Antibody Changes Against a DUF7079 Domain-Containing Protein

The target is a DUF7079 domain-containing protein from a plant metagenome: MTPGRLKLWQALSTLFLDTEVGDDDFAYIARVIQETGYSVTDAQSILWGEVYPALVPNLLCVAGEWAGWSDEWLLAHLRVRGRKARRPWGFLAREMEKQWREVLGRLPPGYT

The starting antibody Fv, numbered sequentially along each chain: VH: EVQLVESGGGLVQPGGSLRLSCAASEFPISRYRMSWVRQAPGKGLEWVSVIDYGGETYYADSVKGRFTISRDNSKNTLYLQMNSLRAEDTGVYYCARGYFGLFLYWGQGTLVTVSS VL: DIQMTQSPSSLSASVGDRVTITCQASQDIEDGLNWYQQKPGKAPKLLIFDTYIQLTGVPSRFSASGSGTDFTFTISSLQPEDIATYYCHQSYNDIQTFGQGTRLEIK

Predicted complex (target, then binder):
């Protein structure tokens, strides 16, 4: 577990708040991806393989989905996975993919 | 802990008006889609209305033109203005907080009775 | 509006029985189908959403399946605390609708 991965987990978790999300939020997440050095492929695999499966079943736990999740909560519930992960099947995952595409649009051209 | 507390229910005559309130705590209502869902005595759930975080509103056909959903962000309170009330509007009215269309948090409800 | 039709409207079963409730949408809603439990005198409670996703804390005896227009909710071994009315709900579009409910009782 690295500090960069936790920072990325925190940034990606903001997509799960289902609150007013704007250009500043997407730009922030894109900036964290760049600052942590994760590729698009790796960040996407972390979103779908690590963040999504932990947060979605636990939406009623903690104050998470409006105030965010603490570092301690993320460290306790998310698990590092070393393999590629694809978007899960489901309506919620498809809605979140739309937001993910907004994040990708804020990365520099050619960022991979 | 997220809490939603409805109030303002009561007995009203057909054609009358009533305003329901839902006080929210532990989260800012301006950042969520907020809904009213009602349930007639002994009957099922019926979605009534929603206001999204951008202020857009949607209504079930059964209440369009008679009901208005609104909020006061400074009081963290959701409202339902009910006009031209009919007997079929009788029921328990729940305030619910949405998450991508899911109703994760519900109030305890407030009873509206429309009767002569 | 998308109509949601539940079957049966009421059901009586014994502890330990397998219980099945069905829900049919009037149009394709993909996987935007959710299941709520409402116990007498209480507000509804979400159990399963997006057809398959079970919230943490919901007993493993609850499950669901389906797609498109036809959906099923199952209790594998009925317990006394499962006495409730169960509702399907579509969150596919902004005009949301519930099924009429299935009242479940223990005989």
């Amino acid at each position: 577990m690295t500090p960069g991965r936790l920072k990325l987990w925190q940034a990606l978790s903001t997509l799960f708040l289902d609150t007013e999300v704007g250009d500043d939020d997407f730009a922030y997440i894109a900036r964290v991806i760049q600052e942590t050095g994760y590729s698009v492929t790796d960040a996407q695999s972390i979103l779908w393989g690590e963040v999504y499966p932990a947060l979605v079943p636990n939406l009623l736990c903690v104050a998470g989905e409006w105030a965010g999740w603490s570092d301690e909560w993320l460290l306790a519930h998310l698990r590092v996975r070393g393999r590629k992960a694809r978007r899960p099947w489901g309506f919620l995952a498809r809605e979140m993919e739309k937001q993910w595409r907004e994040v990708l649009g804020r990365l520099p051209p050619g960022y991979t | 802990e997220v809490q939603l507390v409805e109030s303002g229910g009561g007995l009203v005559q057909p054609g009358g008006s009533l305003r329901l309130s839902c006080a929210a705590s532990e989260f800012p209502i301006s950042r969520y889609r907020m809904s009213w869902v009602r349930q007639a005595p002994g009957k099922g759930l019926e979605w009534v209305s929603v206001i999204d975080y951008g202020g857009e509103t949607y209504y079930a056909d059964s209440v369009k033109g008679r009901f208005t959903i609104s909020r006061d962000n400074s009081k963290n309170t959701l409202y339902l203005q009910m006009n031209s009330l009919r007997a079929e509007d009788t029921g328990v009215y729940y305030c619910a907080r949405g998450y991508f269309g899911l109703f994760l948090y519900w109030g305890q409800g407030t009873l509206v009775t429309v009767s002569s | 509006d998308i109509q949601m039709t539940q079957s049966p409207s009421s059901l009586s079963a014994s502890v330990g029985d397998r219980v099945t409730i069905t829900c049919q949408a009037s149009q394709d809603i993909e996987d935007g189908l959710n299941w709520y439990q409402q116990k007498p005198g209480k507000a509804p409670k979400l159990l399963i959403f997006d057809t398959y996703i079970q919230l943490t804390g919901v007993p493993s005896r609850f499950s669901a399946s389906g797609s498109g227009t036809d959906f099923t909710f199952t209790i594998s071994s009925l317990q006394p605390e499962d006495i409730a009315t169960y509702y399907c709900h579509q969150s596919y579009n902004d005009i949301q609708t519930f099924g009429q409910g299935t009242r479940l009782e223990i005989k």

All structures and outcomes here come from computed predictions of the interface, not from measurements.

1. Q: Does heavy-chain D52E tend to improve or spoil binding? A: It is predicted to do neither, so the starting design remains the incumbent. Neither Asp nor the longer Glu makes lasting contact with the target from this CDR-H2 position, although neighbouring heavy-chain Tyr53 gains contact with target Asp18.

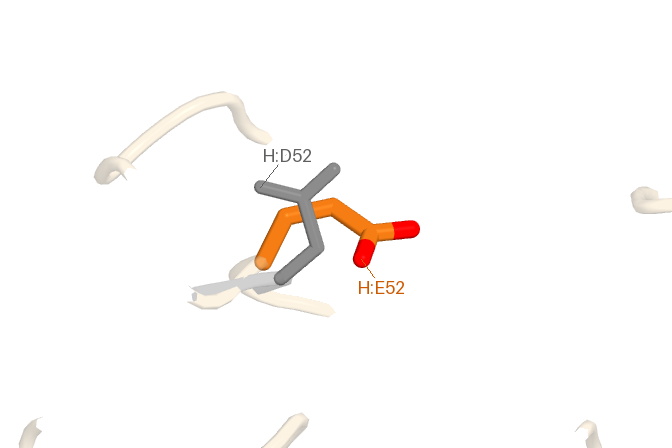
Heavy-chain D52E is shown with the old side chain gray and the new one orange; target residues, blue in close-ups, are too distant to appear here. Each close-up shows one of several predicted models, with close polar atoms joined by dashes; the discussion ignores those that don't recur across predictions.

2. Q: Is heavy-chain Y32F worth pursuing? A: Not for predicted binding, which is about unchanged, so the incumbent stays. In CDR-H1, Tyr32 touches target Thr19 and Trp66 and hydrogen-bonds to the latter's backbone. Phe, lacking the hydroxyl, keeps only the packing against Trp66. Heavy-chain Glu26 also loses its backbone hydrogen bond to that residue, while light-chain Glu30 gains packing against target Arg94.

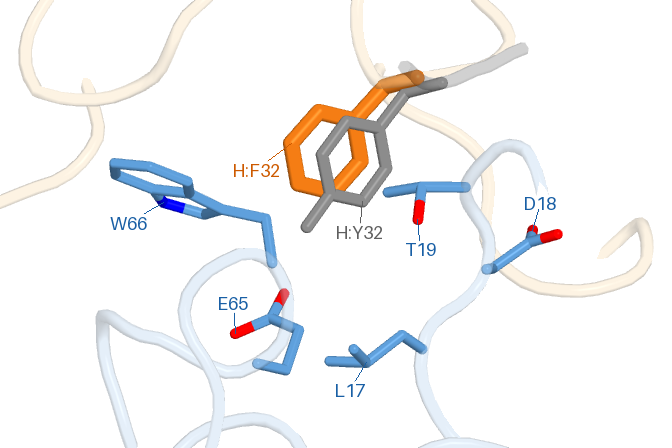
Heavy-chain Y32F is shown with target Asp18, Thr19, Glu65 and Trp66.

3. Q: True or false: with light-chain D31S, the antibody no longer binds as well as the incumbent. A: False; it is predicted to bind better, and the change is kept. In CDR-L1, Asp31 lies against target Trp89 and Gly90, hydrogen-bonds to the backbone of Gly90 and Phe91, and forms a salt bridge with Arg94. Ser retains only the Trp89 contact and the Phe91 bond. Losing contacts does not explain a gain, but a small, neutral side chain may be easier to bury here.

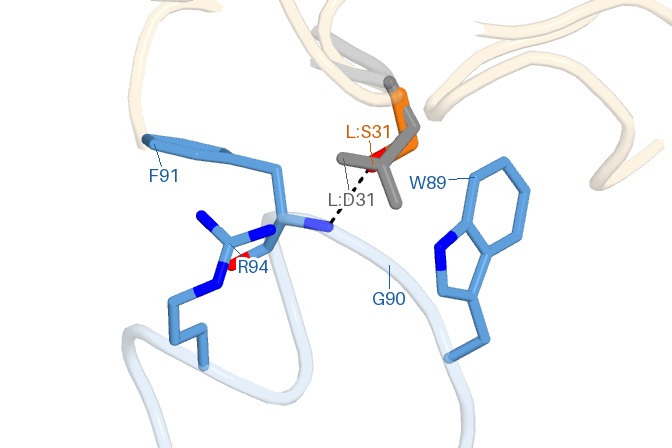
Light-chain D31S is shown with target Trp89, Gly90, Phe91 and Arg94.

4. Q: The mutant with heavy-chain Y53E and light-chain I53F binds better than the incumbent. Agree or disagree? A: Disagree; predicted binding is far worse, and both changes are dropped. In the incumbent, CDR-H2 Tyr53 hydrogen-bonds to target Asp18 and rests on Thr19 and Glu20, while CDR-L2 Ile53 meets target Val56. The mutant cannot be placed reliably on the target. Glu may be repelled by the acidic loop, or Phe may be too bulky, but their effects cannot be separated.

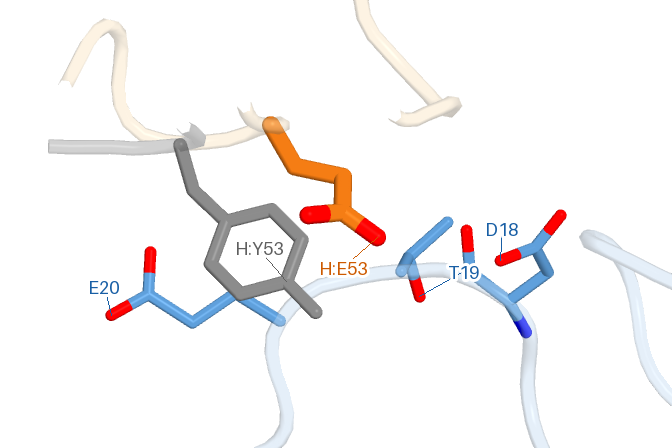
Heavy-chain Y53E is shown with target Asp18, Thr19 and Glu20.

5. Q: Does heavy-chain F100R tend to improve or spoil binding? A: It improves predicted binding, and this mutant becomes the incumbent. In CDR-H3, Phe100 lies against target Asp18, Leu92, Glu95 and Met96, with its backbone hydrogen-bonded to Asp18. Arg keeps the Met96 contact and hydrogen-bonds to target Gln99 and the Leu15 backbone. Heavy-chain Arg97 gains a salt bridge with target Asp18, and packing against target Leu92 passes from heavy-chain Tyr99 to light-chain Asp50. A long, positive hydrogen-bond donor plausibly suits this partly acidic patch.

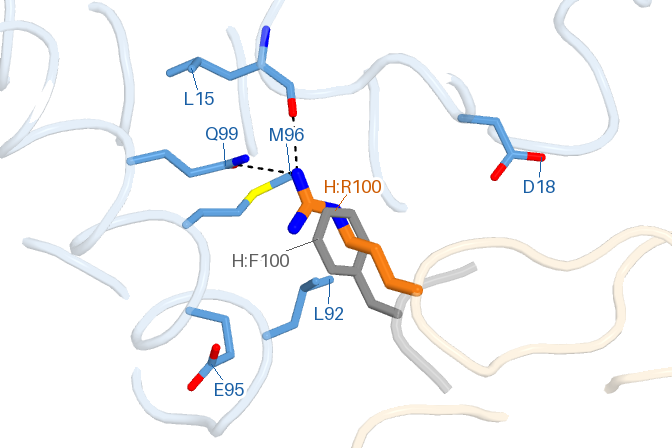
Heavy-chain F100R is shown with target Leu15, Asp18, Leu92, Glu95, Met96 and Gln99.

6. Q: Is heavy-chain Y99V with light-chain F49W worth pursuing? A: No, it is predicted to bind far worse, and the incumbent stands. CDR-H3 Tyr99 contacts target Phe16, Leu17, Asp18 and Leu59 and hydrogen-bonds to the Phe16 backbone. Framework Phe49 covers target Val56 and Leu59. No dependable model of the mutant complex emerges. Val could leave a cavity and Trp could crowd the same hydrophobic patch, but neither can be blamed individually.

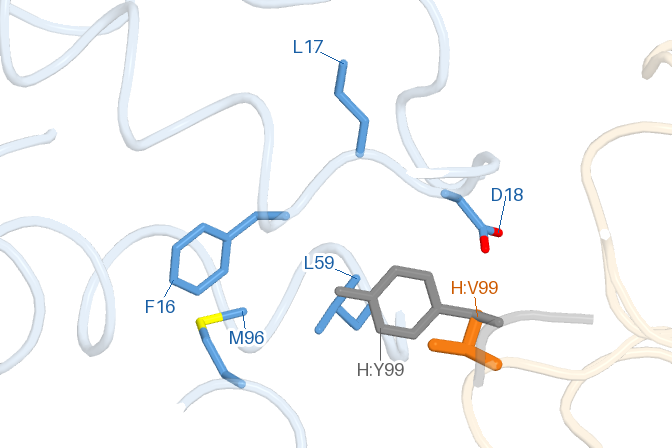
Heavy-chain Y99V is shown with target Phe16, Leu17, Asp18 and Leu59.

7. Q: True or false: with heavy-chain Y53F, the antibody binds less well than the incumbent. A: False; modelled binding is about as good, though the change is not kept. Phe loses Tyr's hydrogen bond to the target Asp18 backbone but still rests on Thr19 and Glu20, suggesting that the hydroxyl adds little. Light-chain Thr51 also loses touch with target Trp89.

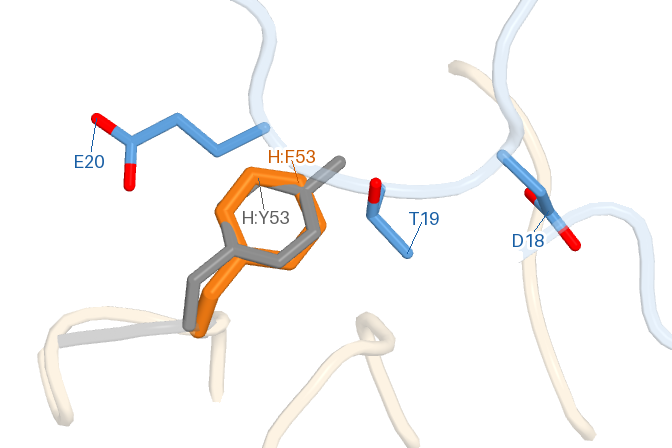
Heavy-chain Y53F is shown with target Asp18, Thr19 and Glu20.

8. Q: The light-chain Y52R mutant is a better binder than the incumbent. Agree or disagree? A: Disagree; they are predicted to be about equal, so Tyr stays. This CDR-L2 residue leans on target Trp89 and hydrogen-bonds to its backbone. Arg keeps only the packing, and light-chain Ser67 loses contact with the same tryptophan. Arg's flat, charged tip may be an adequate substitute for a ring.

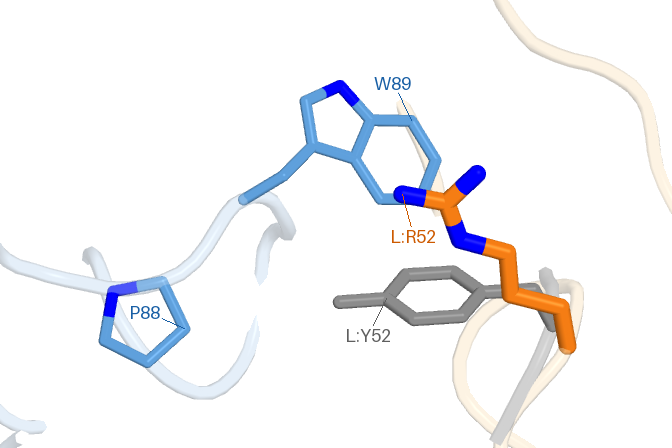
Light-chain Y52R is shown with target Pro88 and Trp89.

9. Q: Is heavy-chain R31K likely to improve or spoil binding? A: It is predicted to improve it, and Lys is carried forward. Both side chains are positive, and both touch target Thr19 from CDR-H1, so the contacts do not explain the gain.

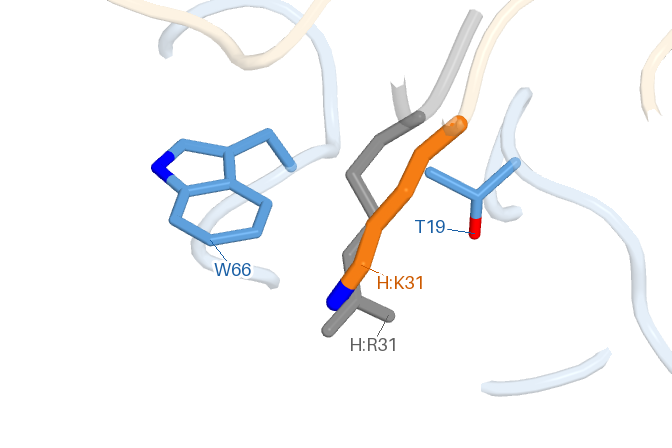
Heavy-chain R31K is shown with target Thr19 and Trp66.

10. Q: Is heavy-chain S30R worth pursuing? A: Not for binding, which is computed to be about the same, so the incumbent stays. Neither Ser nor Arg engages the target consistently from this CDR-H1 position, so the added charge appears to find no partner.

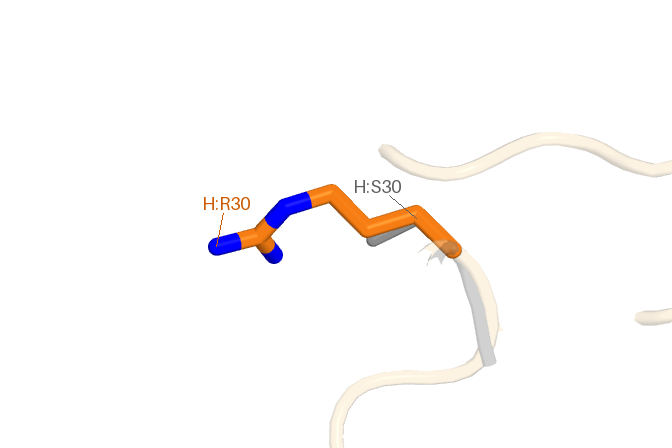
Heavy-chain S30R is shown with no target residue near enough to draw.

11. Q: True or false: with light-chain G32F, the antibody no longer binds as well as the incumbent. A: True, it is predicted to bind less well, and the change is dropped. CDR-L1 Gly32 only grazes target Phe91, whereas the new ring packs against it. Heavy-chain Arg100 gains packing with target Leu92, as does light-chain Thr56 with target Asn58. However, heavy-chain Tyr53 loses its bond to the target Asp18 backbone, heavy-chain Tyr99 leaves target Leu17, and light-chain Asp50 stops packing against target Leu92. The bulky ring may shift the wider interface.

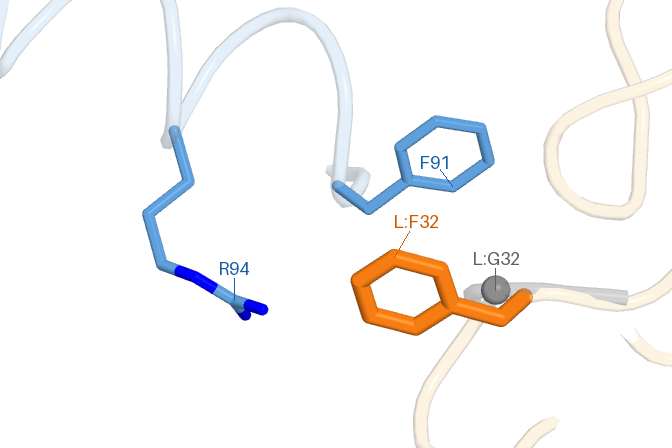
Light-chain G32F is shown with target Phe91 and Arg94.

12. Q: The heavy-chain L104Q mutant binds better than the incumbent. Agree or disagree? A: Disagree; predicted binding is worse, so Leu stays. Both side chains meet target Leu60 from CDR-H3, but polar Gln is probably a poorer partner for it. Heavy-chain Tyr105 gains a hydrogen bond to the target Leu60 backbone, while heavy-chain Tyr32 loses contact with target Asp18 and Thr19, and heavy-chain Tyr53 loses its bond to the target Asp18 backbone.

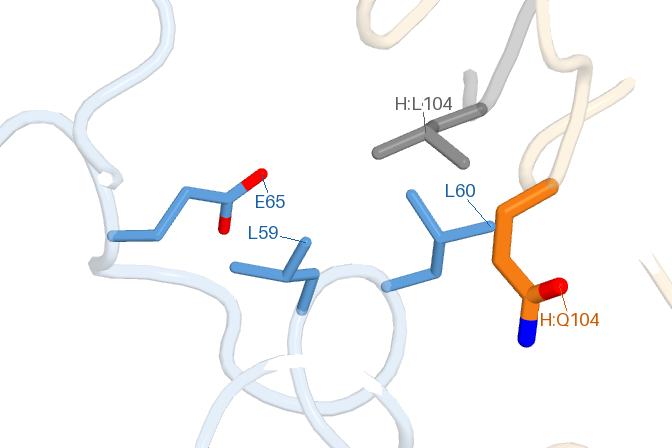
Heavy-chain L104Q is shown with target Leu59, Leu60 and Glu65.

13. Q: Do heavy-chain G98V and light-chain G32A together tend to improve or spoil binding? A: They improve predicted binding, and both are kept. In CDR-H3, Val98 only brushes target Asp18, as Gly did. Light-chain Ala32 now sits against target Phe91, and heavy-chain Tyr105 gains a hydrogen bond to the target Leu60 backbone. Ala may fill a gap too small for Phe, and Val may stiffen its loop, but the gain belongs to the pair.

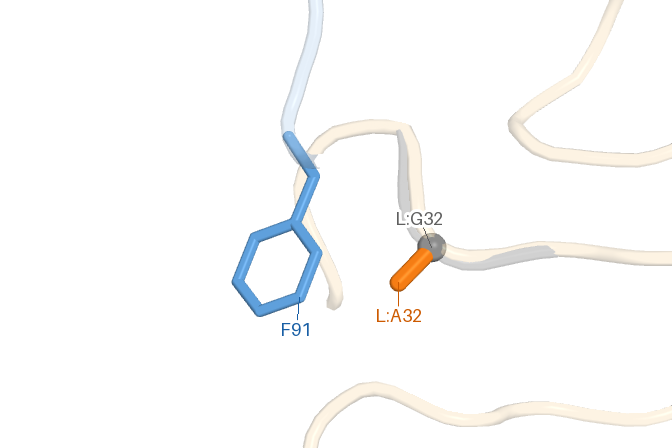
Light-chain G32A is shown with target Phe91.

14. Q: Is heavy-chain Y53F with light-chain Q54R worth pursuing? A: Not for predicted binding, which hardly moves, so neither is kept. Phe retains contact with target Thr19 and Glu20 without Tyr's bond to the Asp18 backbone. In CDR-L2, Arg54, like Gln, scarcely reaches target Pro57. Heavy-chain Tyr105 loses its bond to the target Leu60 backbone at no evident cost.

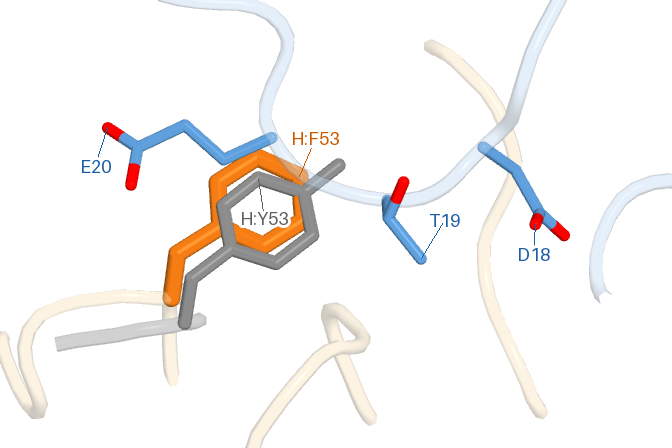
Heavy-chain Y53F, one of the paired changes, is shown with target Asp18, Thr19 and Glu20.

15. Q: True or false: with heavy-chain Y53F alone, the antibody binds less well than the current incumbent. A: False; it is expected to bind about as well, and the incumbent stays. The ring again rests on target Thr19 and Glu20, and the lost bond to the Asp18 backbone again seems dispensable.

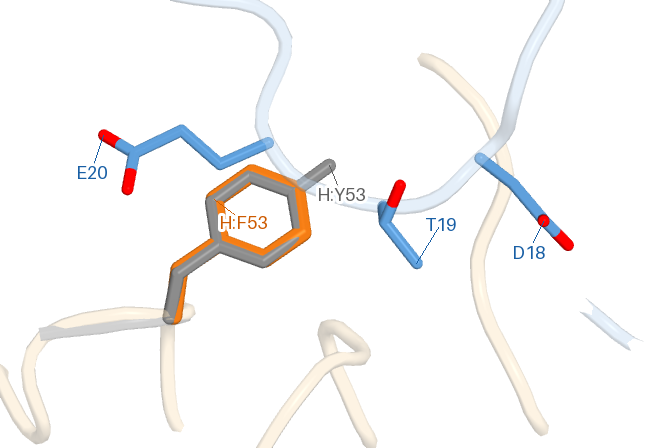
Heavy-chain Y53F is shown beside target Asp18, Thr19 and Glu20.

The best design is mutant 13, carrying heavy-chain R31K, G98V and F100R and light-chain D31S and G32A. Its interface is modelled with confidence, and it is predicted to bind far better than the starting antibody: VH: EVQLVESGGGLVQPGGSLRLSCAASEFPISKYRMSWVRQAPGKGLEWVSVIDYGGETYYADSVKGRFTISRDNSKNTLYLQMNSLRAEDTGVYYCARVYRGLFLYWGQGTLVTVSS VL: DIQMTQSPSSLSASVGDRVTITCQASQDIESALNWYQQKPGKAPKLLIFDTYIQLTGVPSRFSASGSGTDFTFTISSLQPEDIATYYCHQSYNDIQTFGQGTRLEIK

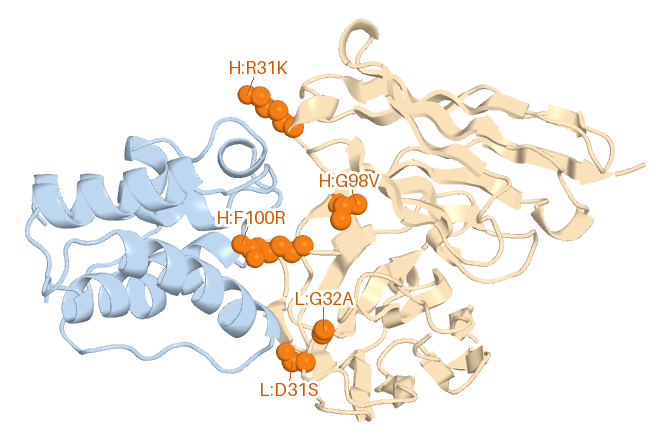
The final complex is shown with the target pale blue, the antibody pale orange and the side chains that differ from the start as orange spheres.

On the heavy chain, the predictions favor Arg over Phe at position 100, reaching target Leu15, Met96 and Gln99, and hydrophobic Leu at 104, against target Leu60. They also favor Lys over Arg at 31, for unclear reasons. Either Tyr or Phe serves at 32, against target Trp66, and at 53, against target Thr19 and Glu20. On the light chain, they favor small residues facing target Trp89 and Phe91: neutral Ser at 31, and Ala at 32, which is tested only alongside heavy-chain Val98.

Heavy-chain Tyr99 and light-chain Phe49 and Ile53 cover the hydrophobic surface of target Phe16, Val56 and Leu59 and appear worth preserving, though that evidence comes from paired changes. The predictions weigh against a bulky ring at light-chain 32 and polar Gln at heavy-chain 104, and most strongly against heavy-chain Y53E with light-chain I53F, or heavy-chain Y99V with light-chain F49W.